Student: What surface does this binder cover?

Tutor: A patch on archease from a Candidatus Woesearchaeota archaeon: a helix bearing both acidic and hydrophobic side chains, with the strands and loops beside it. The structures and binding effects here are computed estimates, not measurements.

Student: The target's sequence is: MRKTMKSKASEKPSTKKQKLNKDSKPYEYLQHTADCKFKAYGKTIEEMFSNAALAMFNIIVDTTTISPLVIKEINVCGDDEYQLLYNFLEQLLFLIDTESFLLHSIIELTIEGKVLHAKVYGDCKIENYETHGDIKAVTYNEMEVTDEYVQVVMDL

The starting minibinder, 80 residues long, is: SKAELEEEYNRLFRAFRRVVKALLKVRSQLSESDRAEFERIRAEGYEMFKNSPFTEDELREAIAFLRRAIAILEKILAAV

Co-folded model of the target and the binder:
């Protein structure tokens, strides 16, 4: 079982107290966080996991701009649904680092027992795209796997 | 134990991702030989980890690769 997630996913210090927002405010505190949290919805766990991958990549790049020129296959194992989701998303981040891969879409994703298999479309030419974010790690912090959605916090 | 191996693997995996990201940002400044070695390690990493490590033996193999890869890549990065 992975153990690092709780310590790495500890809550960030809250932003400083914001002043009342009127026309004459002399300054404004903006939300500052090194984390991003999303929910990904679906009618099946496979659809929710597919939408989580898209949500994660849209932190980095507008996935609709990625040319679907290559197919990558992903196989991960996990002891439960949380570990499967974590390992799947981490494997996708690993493809960025090793193959310069950016995701366009999920061709198929299946979960059978402790094994997830996915085929994905994308492009291995990250230098051709305008990226607007980066992700340091997937976390288990506040991770949820439900019948309607998954929730994930990314360490940015 | 397996839990200890998983913790070490996760730590090294994050360190590997950090050094690869740093090298990608300065890729154009690398010598030809350093760039070639960087790309070899990236390709080796892809082949090693296209299936995530799960068993203790797989975790030990992954850890050994990551330690070697990080040492080489940090040396390349320091030379930039």
């Amino acid at each position: 079982m992975r153990k690092t997630m709780k310590s790495k996913a500890s809550e960030k210090p809250s932003t400083k107290k914001q002043k009342l927002n009127k026309d004459s405010k002399p300054y404004e505190y903006l939300q500052h966080t090194a984390d991003c949290k999303f929910k990904a919805y679906g009618k099946t766990i496979e659809e929710m996991f597919s939408n989580a991958a898209l949500a994660m990549f849209n932190i980095i790049v507008d996935t609709t701009t990625i040319s679907p020129l290559v197919i990558k296959e992903i196989n991960v194992c996990g002891d439960d649904e949380y570990q499967l989701l974590y390992n799947f998303l981490e494997q996708l981040l690993f493809l960025i680092d090793t193959e310069s891969f950016l995701l366009h879409s999920i061709i198929e994703l299946t979960i059978e027992g402790k094994v997830l298999h996915a085929k994905v479309y994308g492009d291995c030419k990250i230098e051709n795209y305008e990226t607007h974010g980066d992700i340091k790690a997937v976390t288990y912090n506040e991770m949820e796997v439900t019948d309607e959605y998954v929730q994930v916090v990314m360490d940015l | 134990s397996k839990a200890e191996l998983e913790e070490e693997y996760n730590r090294l995996f994050r360190a590997f991702r950090r050094v690869v990201k740093a090298l990608l940002k300065v890729r154009s400044q690398l010598s030809e030989s350093d760039r070639a070695e960087f790309e070899r390690i990236r390709a080796e990493g892809y082949e090693m980890f296209k299936n995530s490590p799960f068993t203790e033996d797989e975790l030990r193999e992954a850890i050994a690769f990551l330690r070697r890869a990080i040492a080489i890549l940090e040396k390349i990065l320091a030379a930039v």

The binder's Arg42, in helix 2, hydrogen-bonds to the target's Ser100 and Asp97 backbone, while its loop residue Phe54 rests against Cys77, Gly78 and Asp79. Is binding better after changing arginine 42 to glutamine and phenylalanine 54 to methionine?

Tutor: No, it's predicted to be worse, with no reliable placement on the target. Losing either the charge or the ring could be responsible.

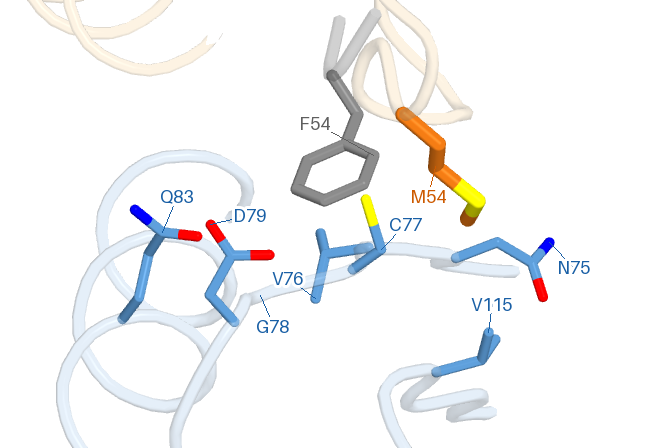
Phenylalanine 54 to methionine near Cys77, Gly78 and Asp79, with the old side chain gray, the new one orange and target residues blue. Each close-up shows one of several predicted models, with close polar atoms joined by dashes; some don't hold up in repeat predictions, and the text doesn't count them.

Student: In helix 1, Asn10 grazes the target's Thr4, and Arg27 its Ser100. Could you say whether changing asparagine 10 to proline and arginine 27 to alanine improves attachment?

Tutor: It's expected to attach less well, and its position becomes uncertain. Proline may disrupt the helix, though the two changes aren't separated.

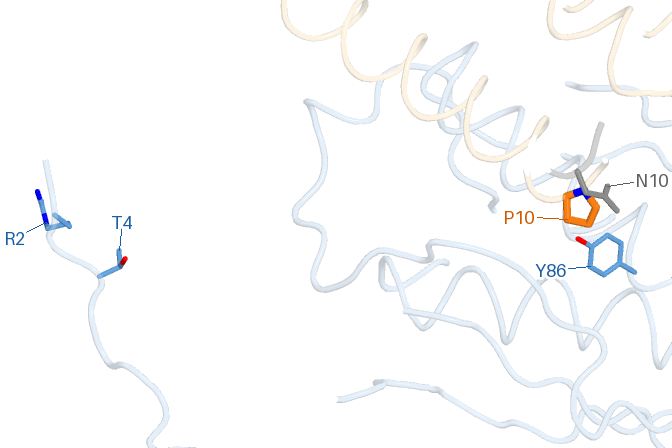
Asparagine 10 to proline, with the target's Arg2, Thr4 and Tyr86.

Student: Glu6, in helix 1, brushes the target's Arg2 and Gln83. Is the glutamate 6 to aspartate variant stronger than the running best?

Tutor: No, it's modelled as equivalent, so Glu6 stays. The shorter side chain keeps its negative charge, close to the target's similarly charged Asp79.

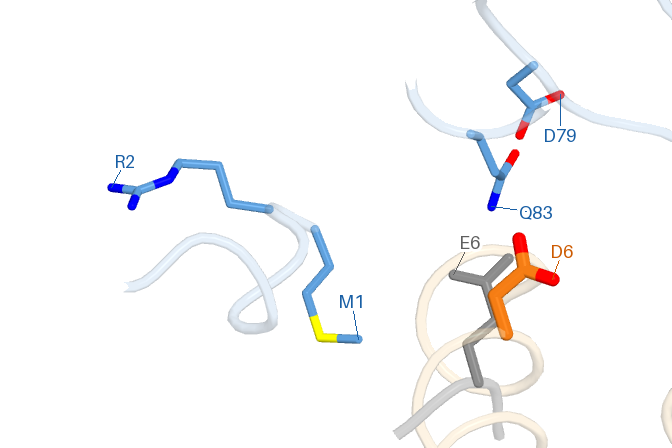
Glutamate 6 to aspartate, with the target's Asp79 and Gln83.

Student: Arg17, in helix 1, lies against the target's Leu93, pairs with Asp97 and hydrogen-bonds to the Ile135 and Lys136 backbone. Would dropping the arginine 17 to leucine variant mean missing a better binder?

Tutor: No, drop it; predicted binding declines, and no convincing complex forms. Leucine can make neither the salt bridge nor those hydrogen bonds, which probably explains it.

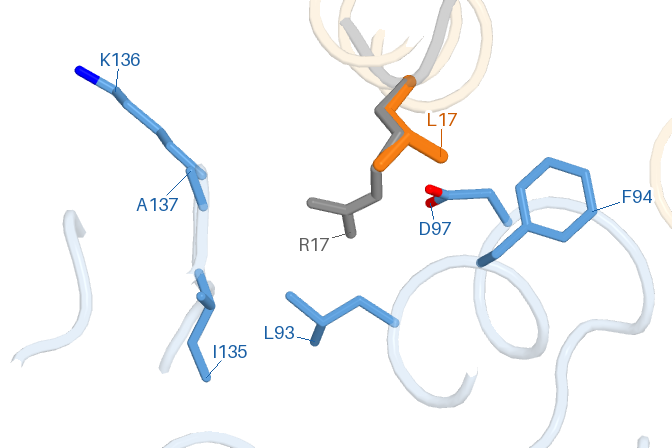
Arginine 17 to leucine, overlaid on the earlier pose near the target's Leu93, Asp97 and Lys136.

Student: Phe13, in helix 1, sits against the target's Glu90 and Phe94. Is binding better after phenylalanine 13 to asparagine?

Tutor: Yes, far better in the prediction, making this the running best. Asn13 only skims those residues, while the binder's Lys21 gains a salt bridge to Asp97. Perhaps the ring kept the helix from settling.

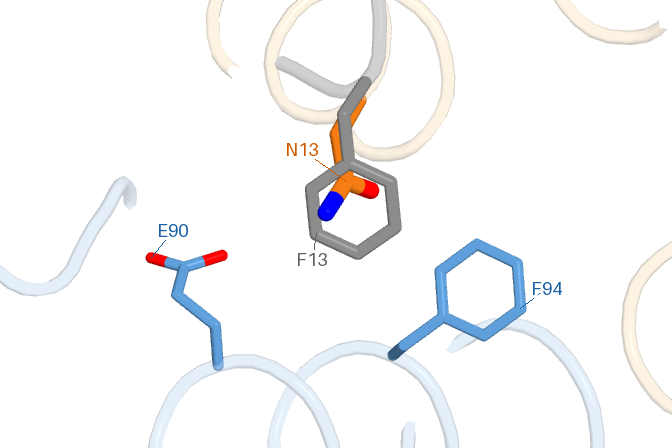
Phenylalanine 13 to asparagine, with the target's Glu90 and Phe94.

Student: Glu6 now hydrogen-bonds to the target's Gln83, near Asp79. Does the binder attach better after glutamate 6 to arginine?

Tutor: Yes, it's predicted to, and the change carries forward. Arg6 hydrogen-bonds to the target's Asn87. Reversing the charge likely relieves repulsion from Asp79, which aspartate preserved.

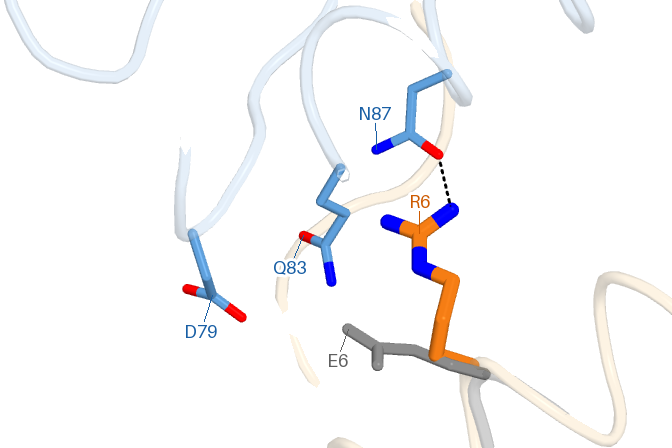
Glutamate 6 to arginine, with the target's Asp79, Gln83 and Asn87.

Student: Arg14, in helix 1, contacts the target's Ala137. Is the arginine 14 to tyrosine variant stronger than the running best?

Tutor: Yes, it's computed to be stronger, and takes over. Tyr14 lies against the target's Lys136, plausibly a better neighbour for a ring than for another positive charge. The binder's Arg18 also gains salt bridges to Asp97 and Asp134, though Arg17 loses some backbone hydrogen bonds.

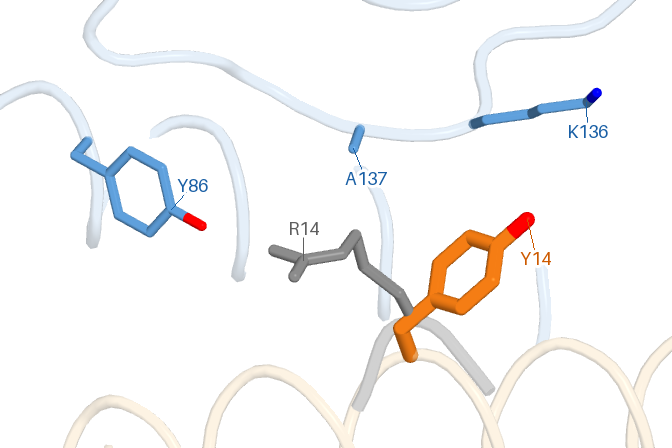
Arginine 14 to tyrosine, with the target's Lys136 and Ala137.

Student: The binder's loop residue Ser52 touches the target's Val76 and bonds backbone to backbone with Asn75. Would I miss a better binder by skipping serine 52 to aspartate?

Tutor: No, expected binding is about the same, so serine stays. Aspartate keeps both contacts, and a backbone bond presumably depends little on the side chain.

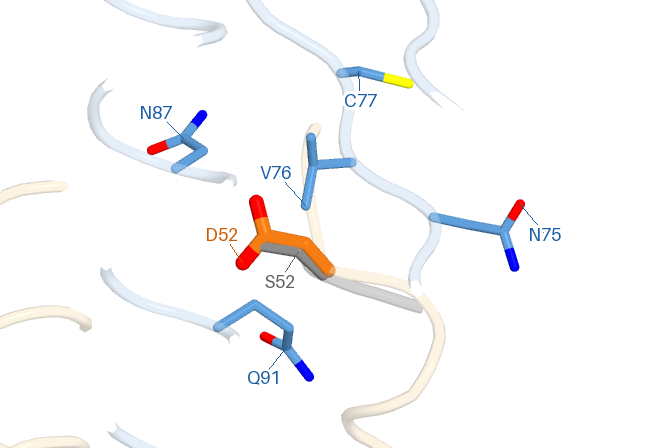
Serine 52 to aspartate, with the target's Asn75 and Val76.

Student: Arg42 now pairs with the target's Glu99 and hydrogen-bonds to the Thr98 backbone. Is binding better after arginine 42 to lysine?

Tutor: No, it's predicted to be worse. Lys42 merely brushes Phe94 and Thr98, and the binder shifts. Charge alone seems insufficient; arginine's reach and branched tip may matter.

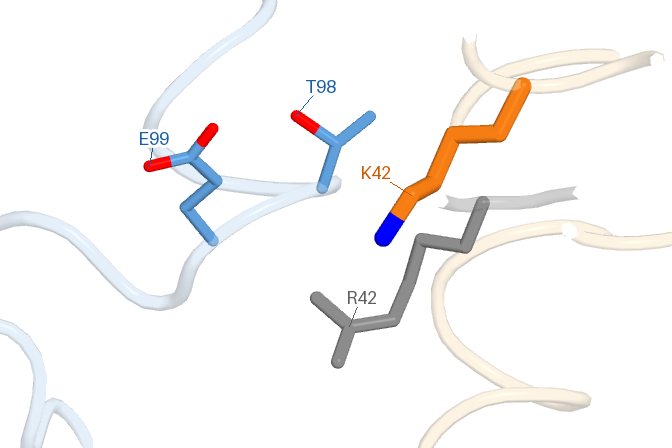
Arginine 42 to lysine, with the target's Thr98 and Glu99.

Student: Asn13 skims the target's Glu90 and Phe94, while Arg17 pairs with Glu90 and Asp97. Do asparagine 13 to phenylalanine and arginine 17 to aspartate together improve attachment?

Tutor: No, modelled attachment is far poorer, without a trustworthy pose. Both are suspects: one undoes an earlier gain, and the other puts an acid among acids.

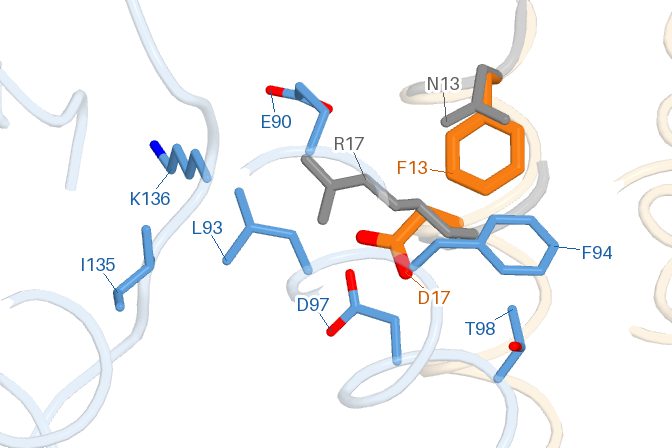
Arginine 17 to aspartate and asparagine 13 to phenylalanine, overlaid on the earlier pose near the target's Glu90, Phe94 and Asp97.

Student: Lys21, in helix 1, forms salt bridges with the target's Asp97 and Asp134. Is the lysine 21 to glutamine variant stronger?

Tutor: No, it's predicted to be far weaker. Gln21 hydrogen-bonds to Asp97, but a neutral amide probably can't replace a positive charge between these acids.

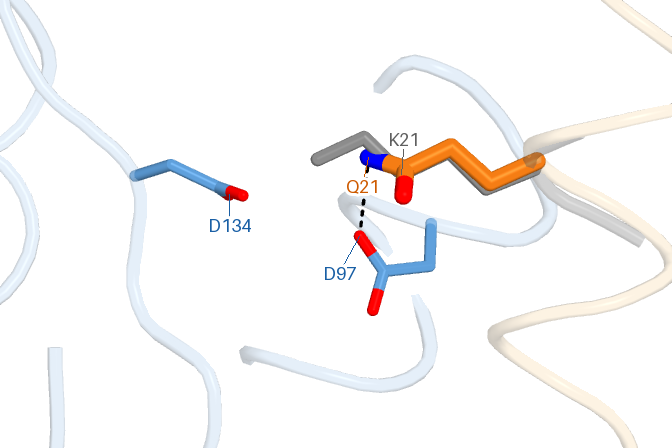
Lysine 21 to glutamine, with the target's Asp97 and Asp134.

Student: In the binder's loop, Lys50 grazes the target's Glu73, Asn75 and Gln91, while Ser52 holds Asn75 and Val76. Would discarding lysine 50 to leucine with serine 52 to threonine cost me a better binder?

Tutor: Yes, keep it; predicted binding improves, and both changes join the running best. Leu50 hardly meets Asn75, while Thr52 keeps serine's contacts and adds Gln91. The binder's Arg6 also pairs with Asp79. Threonine's methyl may help, but neither change is isolated.

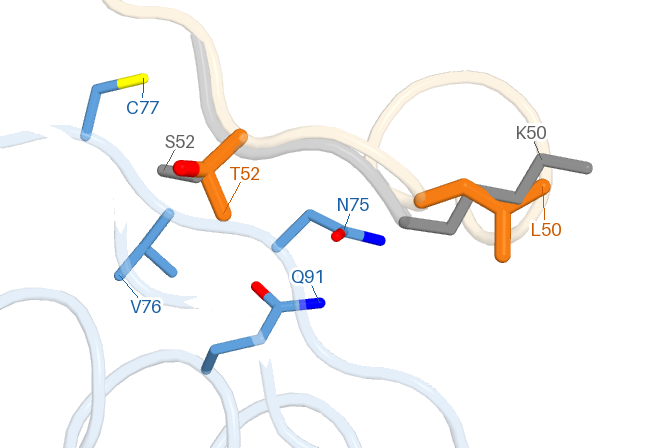
Serine 52 to threonine and lysine 50 to leucine, with the target's Asn75, Val76 and Gln91.

Student: Leu24, in helix 1, rests on the target's Thr98. Is binding better after leucine 24 to phenylalanine?

Tutor: No, it's computed to be far worse. Phe24 still meets Thr98, but the binder's Arg18 loses contact with Lys136 and its bond to the Ile135 backbone. The larger ring may nudge the helix.

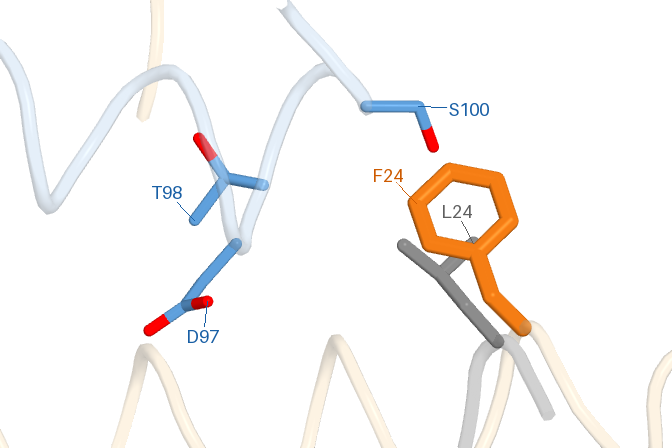
Leucine 24 to phenylalanine, with the target's Asp97, Thr98 and Ser100.

Student: Asn10 now lies against the target's Tyr86. Does the binder attach better after asparagine 10 to glycine?

Tutor: No, far less well, the prediction says. Gly10 has no lasting contact, and salt bridges from the binder's Lys2 to Asp79 and Arg18 to Asp97 disappear. Glycine may also loosen the helix.

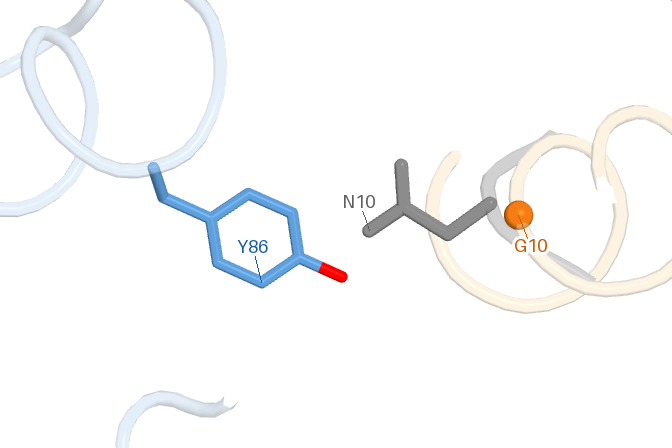
Asparagine 10 to glycine, with the target's Tyr86.

Student: Lys2, early in helix 1, pairs with the target's Asp79. Is the lysine 2 to arginine variant stronger than the running best?

Tutor: No, it's modelled as equivalent, so lysine stays. Arginine makes the same salt bridge, suggesting either positive side chain serves.

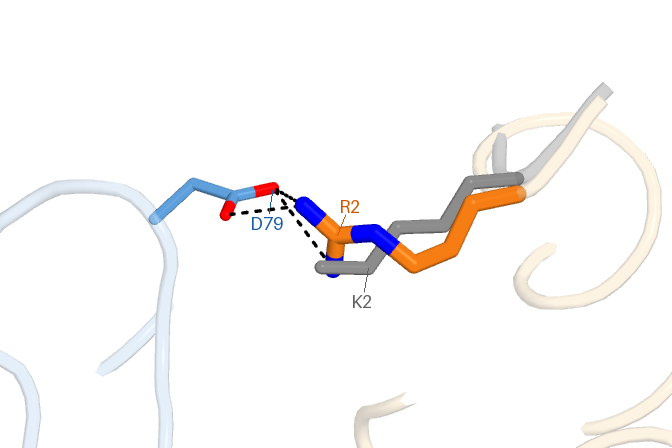
Lysine 2 to arginine, with the target's Asp79.

Student: Arg6 engages the target's Asp79 and Gln83, and Arg17 its Glu90 and Asp97. Would dropping arginine 6 to threonine with arginine 17 to tyrosine mean missing a better binder?

Tutor: No, drop it; predicted binding falls sharply, and no dependable pose emerges. Removing positive charges that face acids is the likely cause, though their shares are unknown.

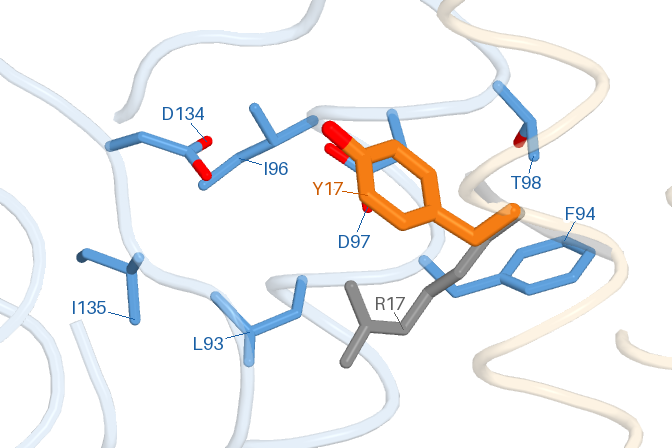
Arginine 17 to tyrosine, overlaid on the earlier pose near the target's Leu93, Phe94 and Asp97.

Student: Which design comes out best overall?

Tutor: The one carrying Arg6, Asn13, Tyr14, Leu50 and Thr52. It's predicted to bind far better than the start, with a confidently modelled interface: SKAELREEYNRLNYAFRRVVKALLKVRSQLSESDRAEFERIRAEGYEMFLNTPFTEDELREAIAFLRRAIAILEKILAAV

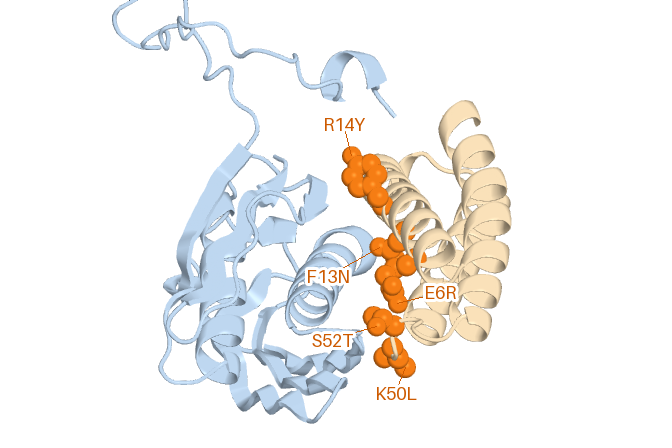
The final complex, target pale blue and binder pale orange, with side chains that differ from the start as orange spheres.

Student: So what does this target want from a binder?

Tutor: The predictions favor positive side chains facing its acids: the binder's Arg17, Arg18 and Lys21 around Glu90, Asp97 and Asp134; Arg6 and either lysine or arginine at 2 beside Asp79; and Arg42 at Glu99.

Around those, they favor the binder's small, polar Asn13, with Tyr14 on Lys136, Asn10 on Tyr86 and Leu24 on Thr98. The binder's aromatic Phe16, Tyr46 and Phe49 cover Phe94 and Leu95, though they go untested. Its loop meets the strand through Thr52's backbone, with Phe54 alongside.

They argue against losing the charge at binder positions 17 or 21, an acid at 6, lysine at 42, phenylalanine at 13 or 24, and glycine, or probably proline, at 10.